# Substitutions in a nanobody against a DUF2087 domain protein

The target was a DUF2087 domain-containing protein from Dermacoccaceae.

Target sequence, possibly a single domain: MTTPLERIVRREPRLATFVHDGRLTRIPRRPAVAAKLYAATAAELTPEVTMSETEINNLLRPIWSDVSTLRRALVDHGHLRRSADGSRYERSDSTGG

Starting nanobody, numbered sequentially: QVQLQESGGGLVQPGGSLRLSCAASGSTSGISTMGWYRQAPGKQRELVAAILIGGSANYADSVKGRFTISRDNAKNTVYLQMNSLKPEDTAVYYCTARRFFALSKYWGQGTQVTVSS

Here is the predicted structure of the unmutated complex.
């Protein structure tokens, strides 16, 4: 019965300072710490699963309310790959190419 | 088309080690995941380990701590180091490769691993 955010903090304990009442209070301002949030979030995603935008948004919503910003950050950091037509997402660990 | 060439299977005593290799050739651009599945007699095929292009790896619970997957992207080759082998690891091991967004995987022909005293 652990939440995605609880599992994320277990993976990266430094994120605990950004969690209050079971909620992430902000995205860390330091890029190195934000990158750890993004990597720990990506570890929640099942490899080889193709997701619609709605499906990835539903997985991210328990983690951060501004889902589109978090989703875009995961793409920008190479943790999600967006299909050429923009309709599908998969877990990645490379910036493309 | 992607062709997968496996090697390294064989007979080994319990507690022993084997290293499997699998090289991908053909139209290999866009391969996102390579991995190993296994199938024991009378059982369904199961994931053993998978590795993403950047090196992130997933393992079945039954092999964690004993098996290590790695890949050499320059050679399009994936490896499975199997340590502390048990009779329960006896199976045909299949290499897989999958492109981003593909509906299906490419499969190797399989290599037999037998752990027996």
């Amino acid at each position: 019965m652990t939440t995605p955010l609880e599992r994320i903090v277990r993976r990266e304990p430094r994120l605990a300072t950004f969690v209050h009442d079971g909620r992430l209070t902000r995205i860390p301002r330091r890029p190195a710490v934000a990158a750890k949030l993004y990597a720990a979030t990506a570890a929640e995603l099942t490899p080889e699963v193709t997701m619609s935008e709605t499906e990835i948004n539903n997985l991210l919503r328990p983690i951060w309310s501004d889902v589109s910003t978090l989703r875009r950050a995961l793409v920008d950091h190479g943790h999600l790959r967006r299909s050429a037509d923009g309709s599908r997402y998969e877990r990645s660990d490379s910036t493309g190419g | 088309q992607v062709q997968l060439q496996e090697s390294g299977g064989g007979l080994v005593q319990p507690g022993g080690s084997l290293r499997l290799s699998c090289a991908a050739s053909g139209s290999t651009s866009g391969i996102s995941t390579m991995g190993w599945y296994r199938q024991a007699p009378g059982k369904q095929r199961e994931l053993v380990a998978a590795i993403l292009i950047g090196g992130s790896a997933n393992y079945a619970d039954s092999v964690k701590g004993r098996f290590t997957i790695s890949r050499d992207n320059a050679k399009n080759t994936v490896y499975l180091q199997m340590n502390s082998l048990k009779p329960e690891d006896t199976a045909v091991y299949y290499c897989t490769a999958r492109r981003f967004f593909a509906l299906s995987k490419y499969w190797g022909q399989g290599t037999q691993v037998t752990v027996s005293s």

All structures and binding outcomes were computer predictions, and none was measured.

## F100T

Under F100T, the interface was predicted to become stronger, and this mutant became the working design. In CDR3, Phe100 had rested against target Arg81, Glu90 and Ser92, whereas the smaller threonine only grazed the first two. New hydrogen bonds joined binder Ser32 to target Glu90 and binder Thr33 to the backbone of target Pro47, although binder Arg98 lost its bond to target Thr50. The benefit may have come from this resettling.

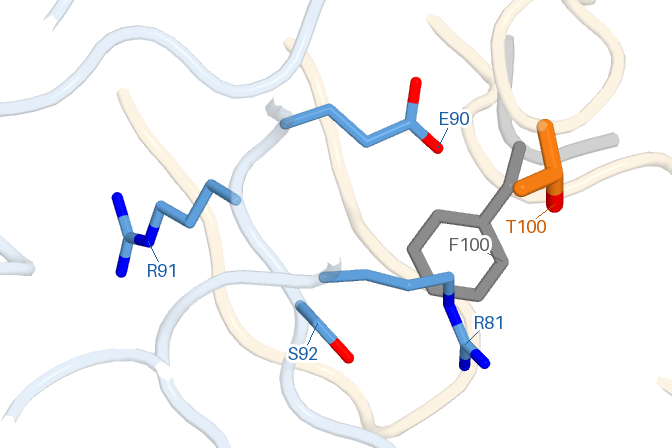
F100T beside target Arg81, Glu90, Arg91 and Ser92, with the old side chain gray, the new one orange and target residues blue. In every panel, a dashed line is a polar contact in that particular model; the text counts only contacts that most of the models share.

## T100F and A102S

Together, T100F and A102S seemed to hurt predicted binding badly. The restored ring regained its contacts, but the new bonds from binder Ser32 and Thr33 disappeared. Serine at CDR3 position 102 also lost alanine's faint contact with target Thr50. Reversal alone would only have recreated the starting design, so the serine may have added to the cost.

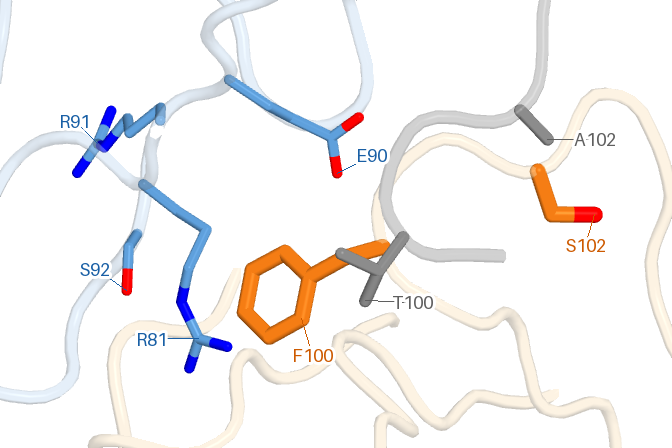
T100F and A102S with target Arg81, Glu90, Arg91 and Ser92.

## L52Y and F101I

Relative to the working design, L52Y with F101I sharply lowered predicted affinity, and no reliable binding arrangement emerged. Leu52 in CDR2 had lain against target Pro47 and Arg91 through Asp93. Phe101 in CDR3 had covered target Arg81 through Ser83 and Arg88 through Glu90. Tyrosine may have crowded the first site, or isoleucine underfilled the second.

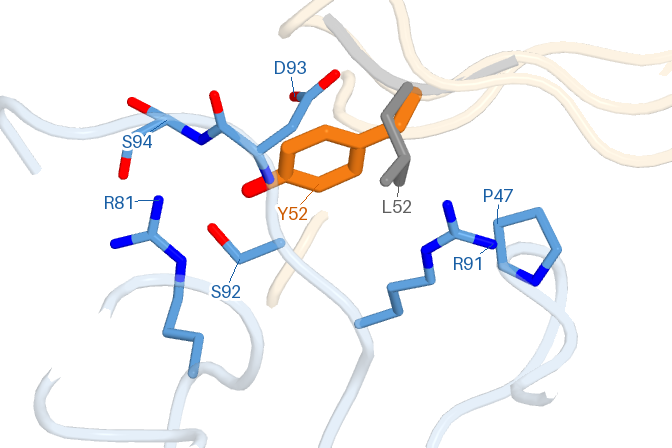
L52Y, overlaid on the earlier pose, with target Pro47, Arg81 and Arg91 through Ser94.

## A50L and I53N

The mutant carrying A50L and I53N in CDR2 was predicted to bind better and became the working design. Leucine settled against target Glu48, which alanine had scarcely reached, while position 53 remained at the fringe near target Asp93. Binder Arg98 recovered its bond to target Thr50 as the Ser32 and Thr33 bonds lapsed. Better filling by leucine was plausible, though its contribution was not isolated.

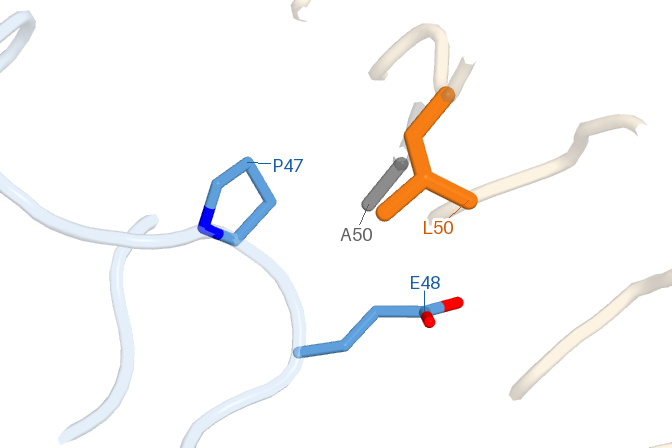
A50L beside target Pro47 and Glu48.

## L52R and F101W

Under L52R and F101W, the modelled interface became much weaker, and the nanobody had no dependable placement. Arginine brought a long, charged chain to a leucine site beside target Arg91, while tryptophan enlarged the ring on the CDR3 patch. Either repulsion or crowding could have been responsible.

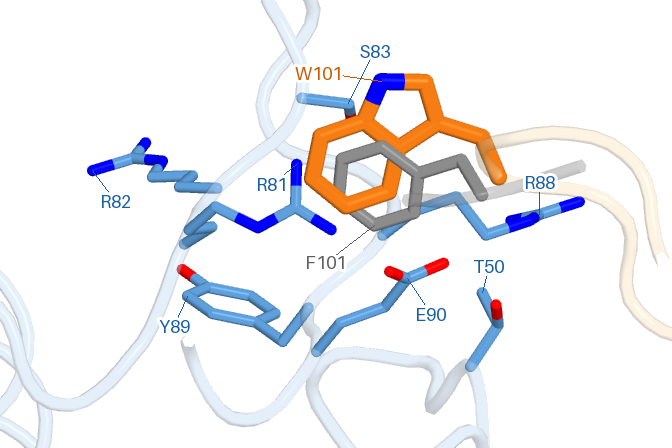
F101W among target Thr50, Arg81 through Ser83 and Arg88 through Glu90.

## N58G

N58G seemed to do great harm to predicted binding. Asn58 in CDR2 had leaned on target Pro47 and hydrogen-bonded to target Arg91. Glycine, lacking a side chain, kept neither interaction, and the lost hydrogen bond may have been the costlier in this design.

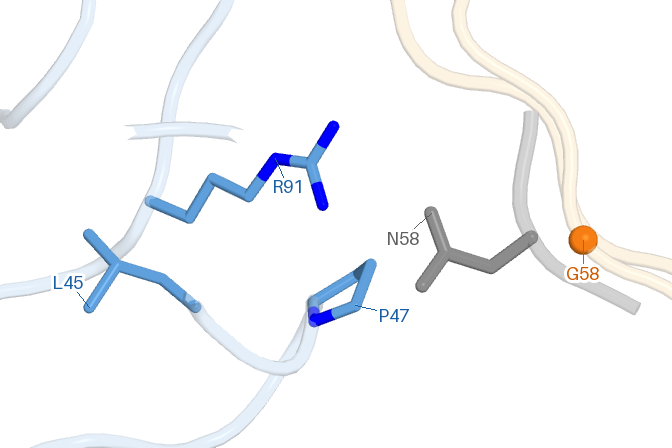
N58G near target Leu45, Pro47 and Arg91.

## S56R and F101V

S56R with F101V greatly reduced predicted affinity and left no credible pose. Ser56 in CDR2 had held target Asp93 through both backbone and hydroxyl. Arginine offered a complementary charge but was perhaps too long for that close fit, and valine probably could not cover the surface beneath binder Phe101.

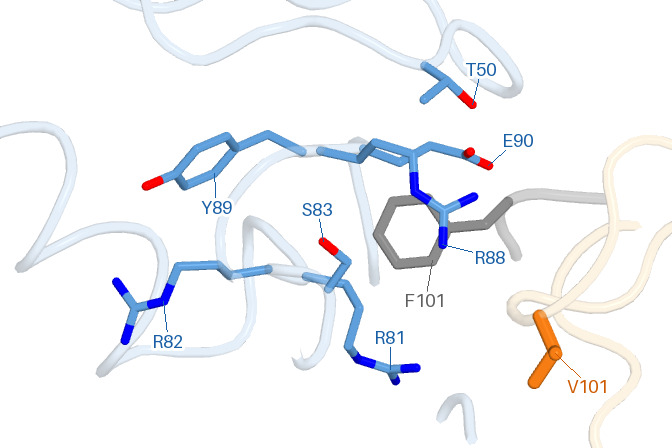
F101V, overlaid on the earlier pose, with target Thr50, Arg81 through Ser83 and Arg88 through Glu90.

## G54A and T100F

The G54A and T100F mutant was judged better in computed binding, and both substitutions entered the working design. Ala54 in CDR2 kept glycine's backbone bond to target Asp93 and added packing against it. Phe100 met target Arg81 and Ser92, where threonine had met Arg81 and Glu90, and binder Thr33 gained a hydrogen bond to target Glu48. Since threonine had earlier been favored, either alanine supplied the gain or the preference at position 100 depended on its surroundings.

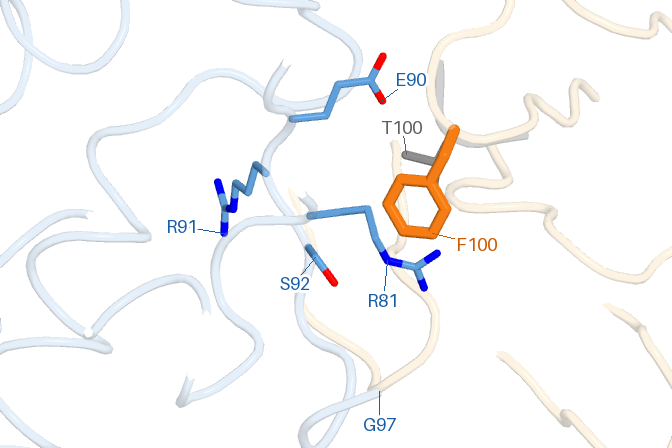
T100F with target Arg81, Glu90, Arg91, Ser92 and Gly97.

## L50A and S56A

With L50A and S56A, the interface was expected to weaken. Ala50 withdrew from target Pro47 and hardly reached Glu48, which also lost its bond from binder Thr33. Ala56 kept the backbone bond to target Asp93 but had no hydroxyl to donate. Both losses probably mattered, though their shares were unresolved.

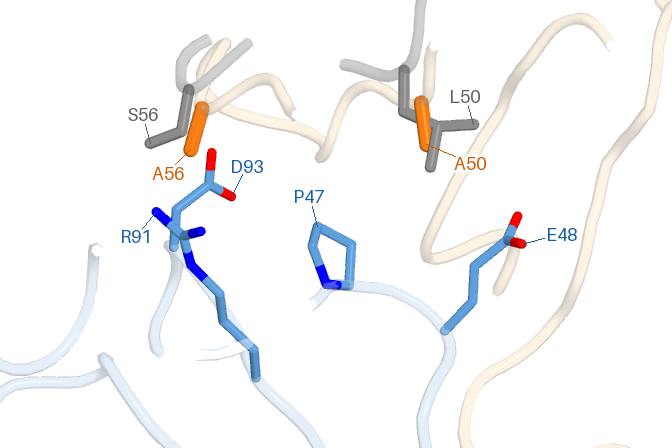
S56A and L50A with target Pro47, Glu48, Arg91 and Asp93.

## L52I and R98P

L52I with R98P appeared to damage predicted binding severely, leaving the pose uncertain. Arg98 in CDR3 had formed a salt bridge with target Glu90, bonded to Thr50 and rested against Glu48. Proline could supply neither charge nor hydrogen-bond donor and may have bent the loop, obscuring any effect of isoleucine at binder position 52.

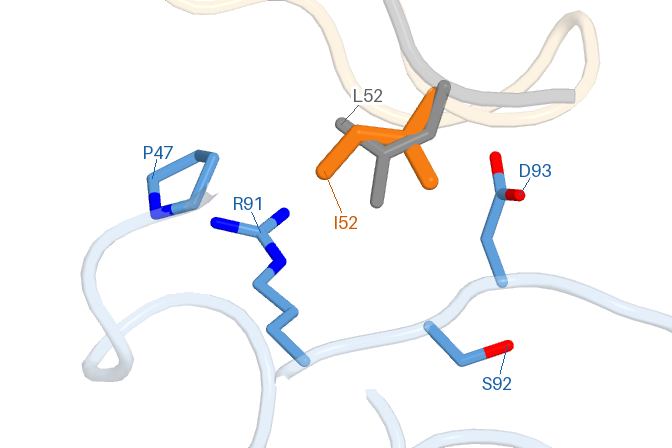
L52I, overlaid on the earlier pose, with target Pro47, Arg91, Ser92 and Asp93.

## L50N and F101W

Compared with the working design, L50N with F101W lowered predicted affinity. The polar Asn50 touched target Pro47 but left Glu48, which again lost its bond from binder Thr33. Trp101 preserved phenylalanine's contacts, including the backbone bond to target Glu90. The larger ring could apparently be accommodated, which cast suspicion on L50N here and on L52R earlier.

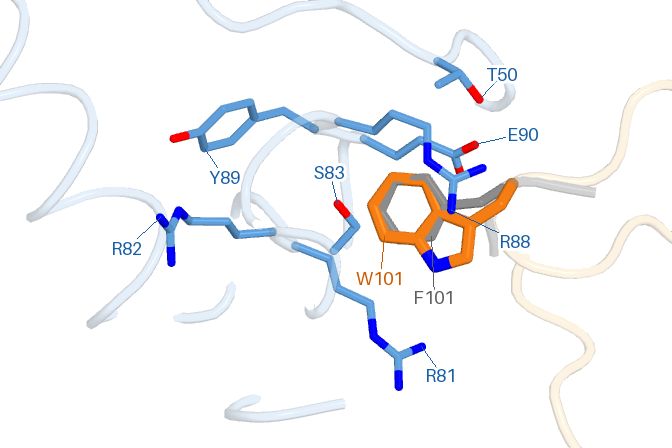
F101W with target Thr50, Arg81 through Ser83 and Arg88 through Glu90.

## L50T and G55L

The L50T and G55L mutant was predicted to bind far worse. Thr50 made no lasting contact, and Leu55 forfeited glycine's backbone bond to target Asp93. Binder residues 53 and 54 lost theirs too, and new hydrogen bonds elsewhere in CDR2 did not compensate. Glycine permits backbone angles that other residues resist, so this turn may have depended on it.

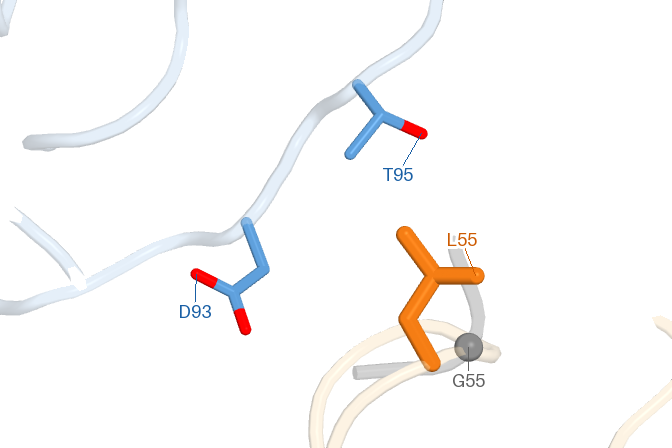
G55L beside target Asp93 and Thr95.

## L52V and S56G

Under L52V and S56G, the computed interface grew much weaker. Valine reached the same target residues as leucine, but Gly56 retained only its backbone bond to target Asp93. Binder Asn53 and Ala54 lost their backbone bonds to that aspartate, suggesting that the smaller side chains had loosened the loop.

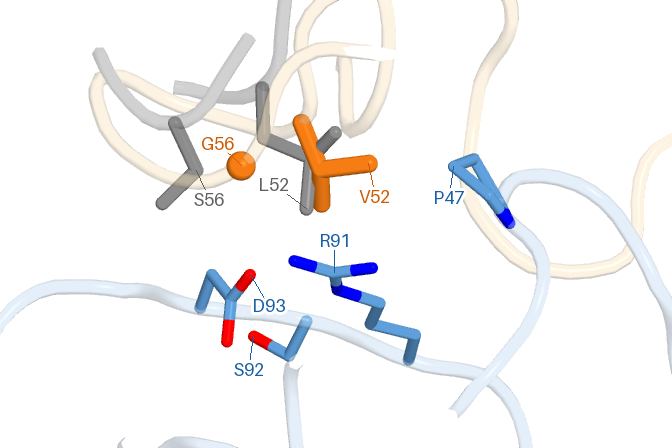
L52V and S56G with target Pro47, Arg91, Ser92 and Asp93.

## N58G

On the current working design, N58G seemed to do essentially nothing to predicted binding and was not adopted. Glycine again gave up contact with target Pro47, but this time Asn58 had no hydrogen bond to target Arg91 to lose. The contrast suggested that this bond explained the earlier penalty.

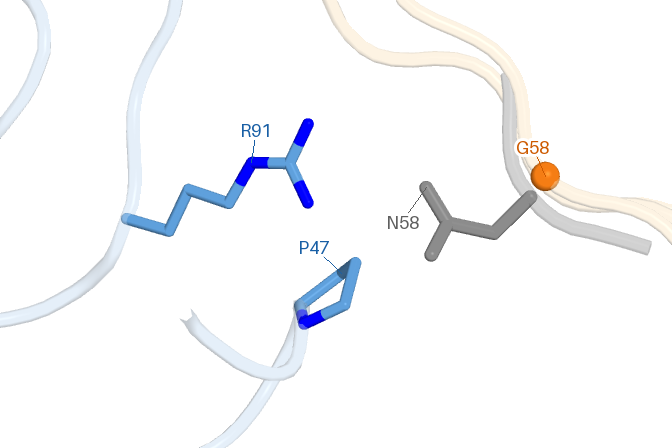
N58G near target Pro47 and Arg91.

## L52K and N58I

L52K with N58I put predicted affinity far below that of the working design, and no convincing complex formed. Isoleucine replaced an asparagine that touched target Pro47 but had just seemed dispensable. Lysine, placing positive charge beside target Arg91, was the likelier cause, although a clash from isoleucine remained possible.

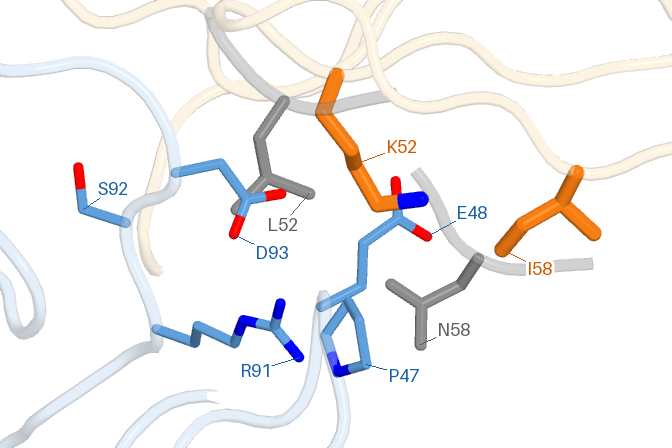
L52K and N58I with target Pro47, Glu48, Arg91, Ser92 and Asp93.

## L52V and G55H

The L52V and G55H mutant was judged far worse in modelled binding. Val52 kept target Pro47 and Ser92 but lost Arg91 and Asp93. His55 only skimmed the target, and the backbone bonds from binder residues 53 through 55 to target Asp93 vanished. As with G55L, a bulky side chain may have distorted the turn.

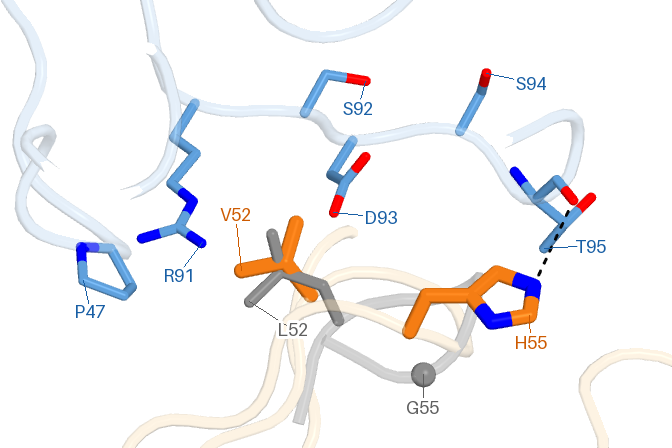
L52V and G55H with target Pro47 and Arg91 through Thr95.

## T33N and L52K

Under T33N and L52K, the interface was predicted to weaken greatly, and the binding mode could not be settled. Thr33 in CDR1 had packed against and hydrogen-bonded to target Glu48. Asparagine could in principle also donate a bond, so the charged lysine in place of binder Leu52 was again suspect, though not isolated.

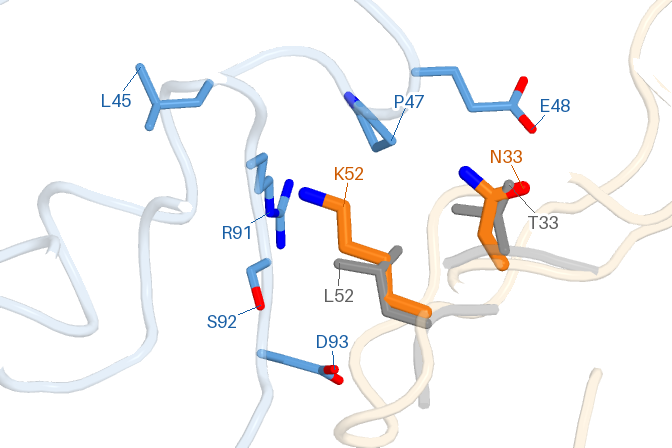
L52K and T33N, overlaid on the earlier pose, with target Leu45, Pro47, Glu48 and Arg91 through Asp93.

## T28I

T28I appeared to leave predicted binding about the same and was not retained. Neither residue at this CDR1 position engaged the target, so the added hydrophobic surface presumably had nothing to bury against.

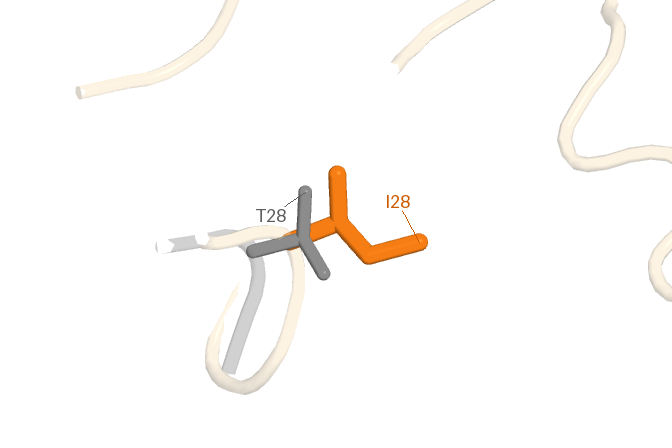
T28I, with no target residue close enough to be drawn.

## T33R

Against the working design, T33R lowered predicted affinity. Arginine added a salt bridge and backbone hydrogen bonds with target Glu48. However, binder Leu50 left that glutamate, and binder Leu52 shifted toward it, away from target Arg91 and Ser92. The charge pair seemed to cost more in displaced packing than it returned.

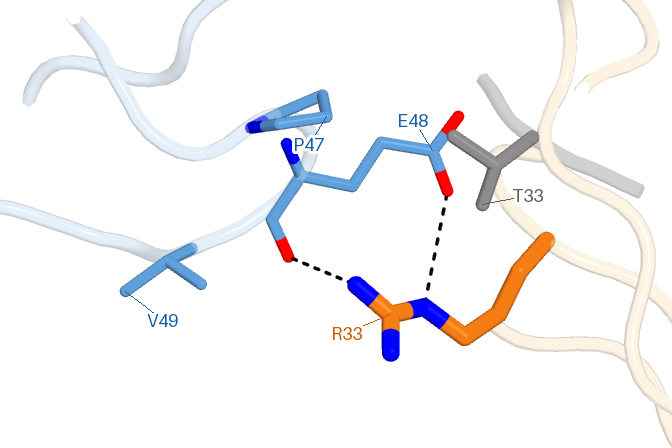
T33R beside target Pro47, Glu48 and Val49.

## The final design

The best design was the one established by G54A and T100F. It differed from the start by A50L, I53N and G54A, had a confidently modelled interface and was predicted to bind far better.

Final sequence: QVQLQESGGGLVQPGGSLRLSCAASGSTSGISTMGWYRQAPGKQRELVALILNAGSANYADSVKGRFTISRDNAKNTVYLQMNSLKPEDTAVYYCTARRFFALSKYWGQGTQVTVSS

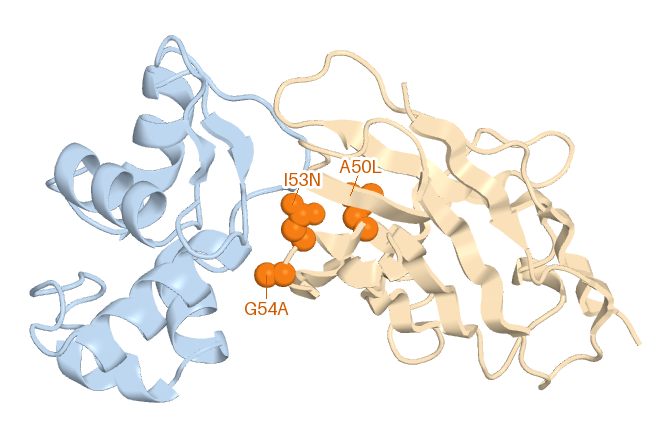
The final complex, with the target pale blue, the binder pale orange and side chains differing from the start as orange spheres.

## What the target favored

The predictions favored a compact CDR2 turn offering backbone hydrogen bonds to target Asp93, with Asn53, a small Ala54, glycine at 55 and a serine hydroxyl at 56. Binder leucines at 50 and 52 supplied hydrophobic packing around target Pro47, while binder Thr33 and Lys105 met target Glu48 with a hydrogen bond and a salt bridge. In CDR3, the favored arrangement paired Arg98 with target Glu90 and spread an aromatic ring at 101 across the target's strands. Preferences at binder positions 58 and 100 appeared to depend on context.

The predictions argued against smaller or polar residues at binder position 50, any tested replacement of Leu52, bulk at 55, loss of the hydroxyl at 56, proline at 98 and aliphatic residues at 101, although all these were tested only in pairs. Arginine at 33 was disfavored on its own, suggesting that a new salt bridge was not worth disturbing the packing around it.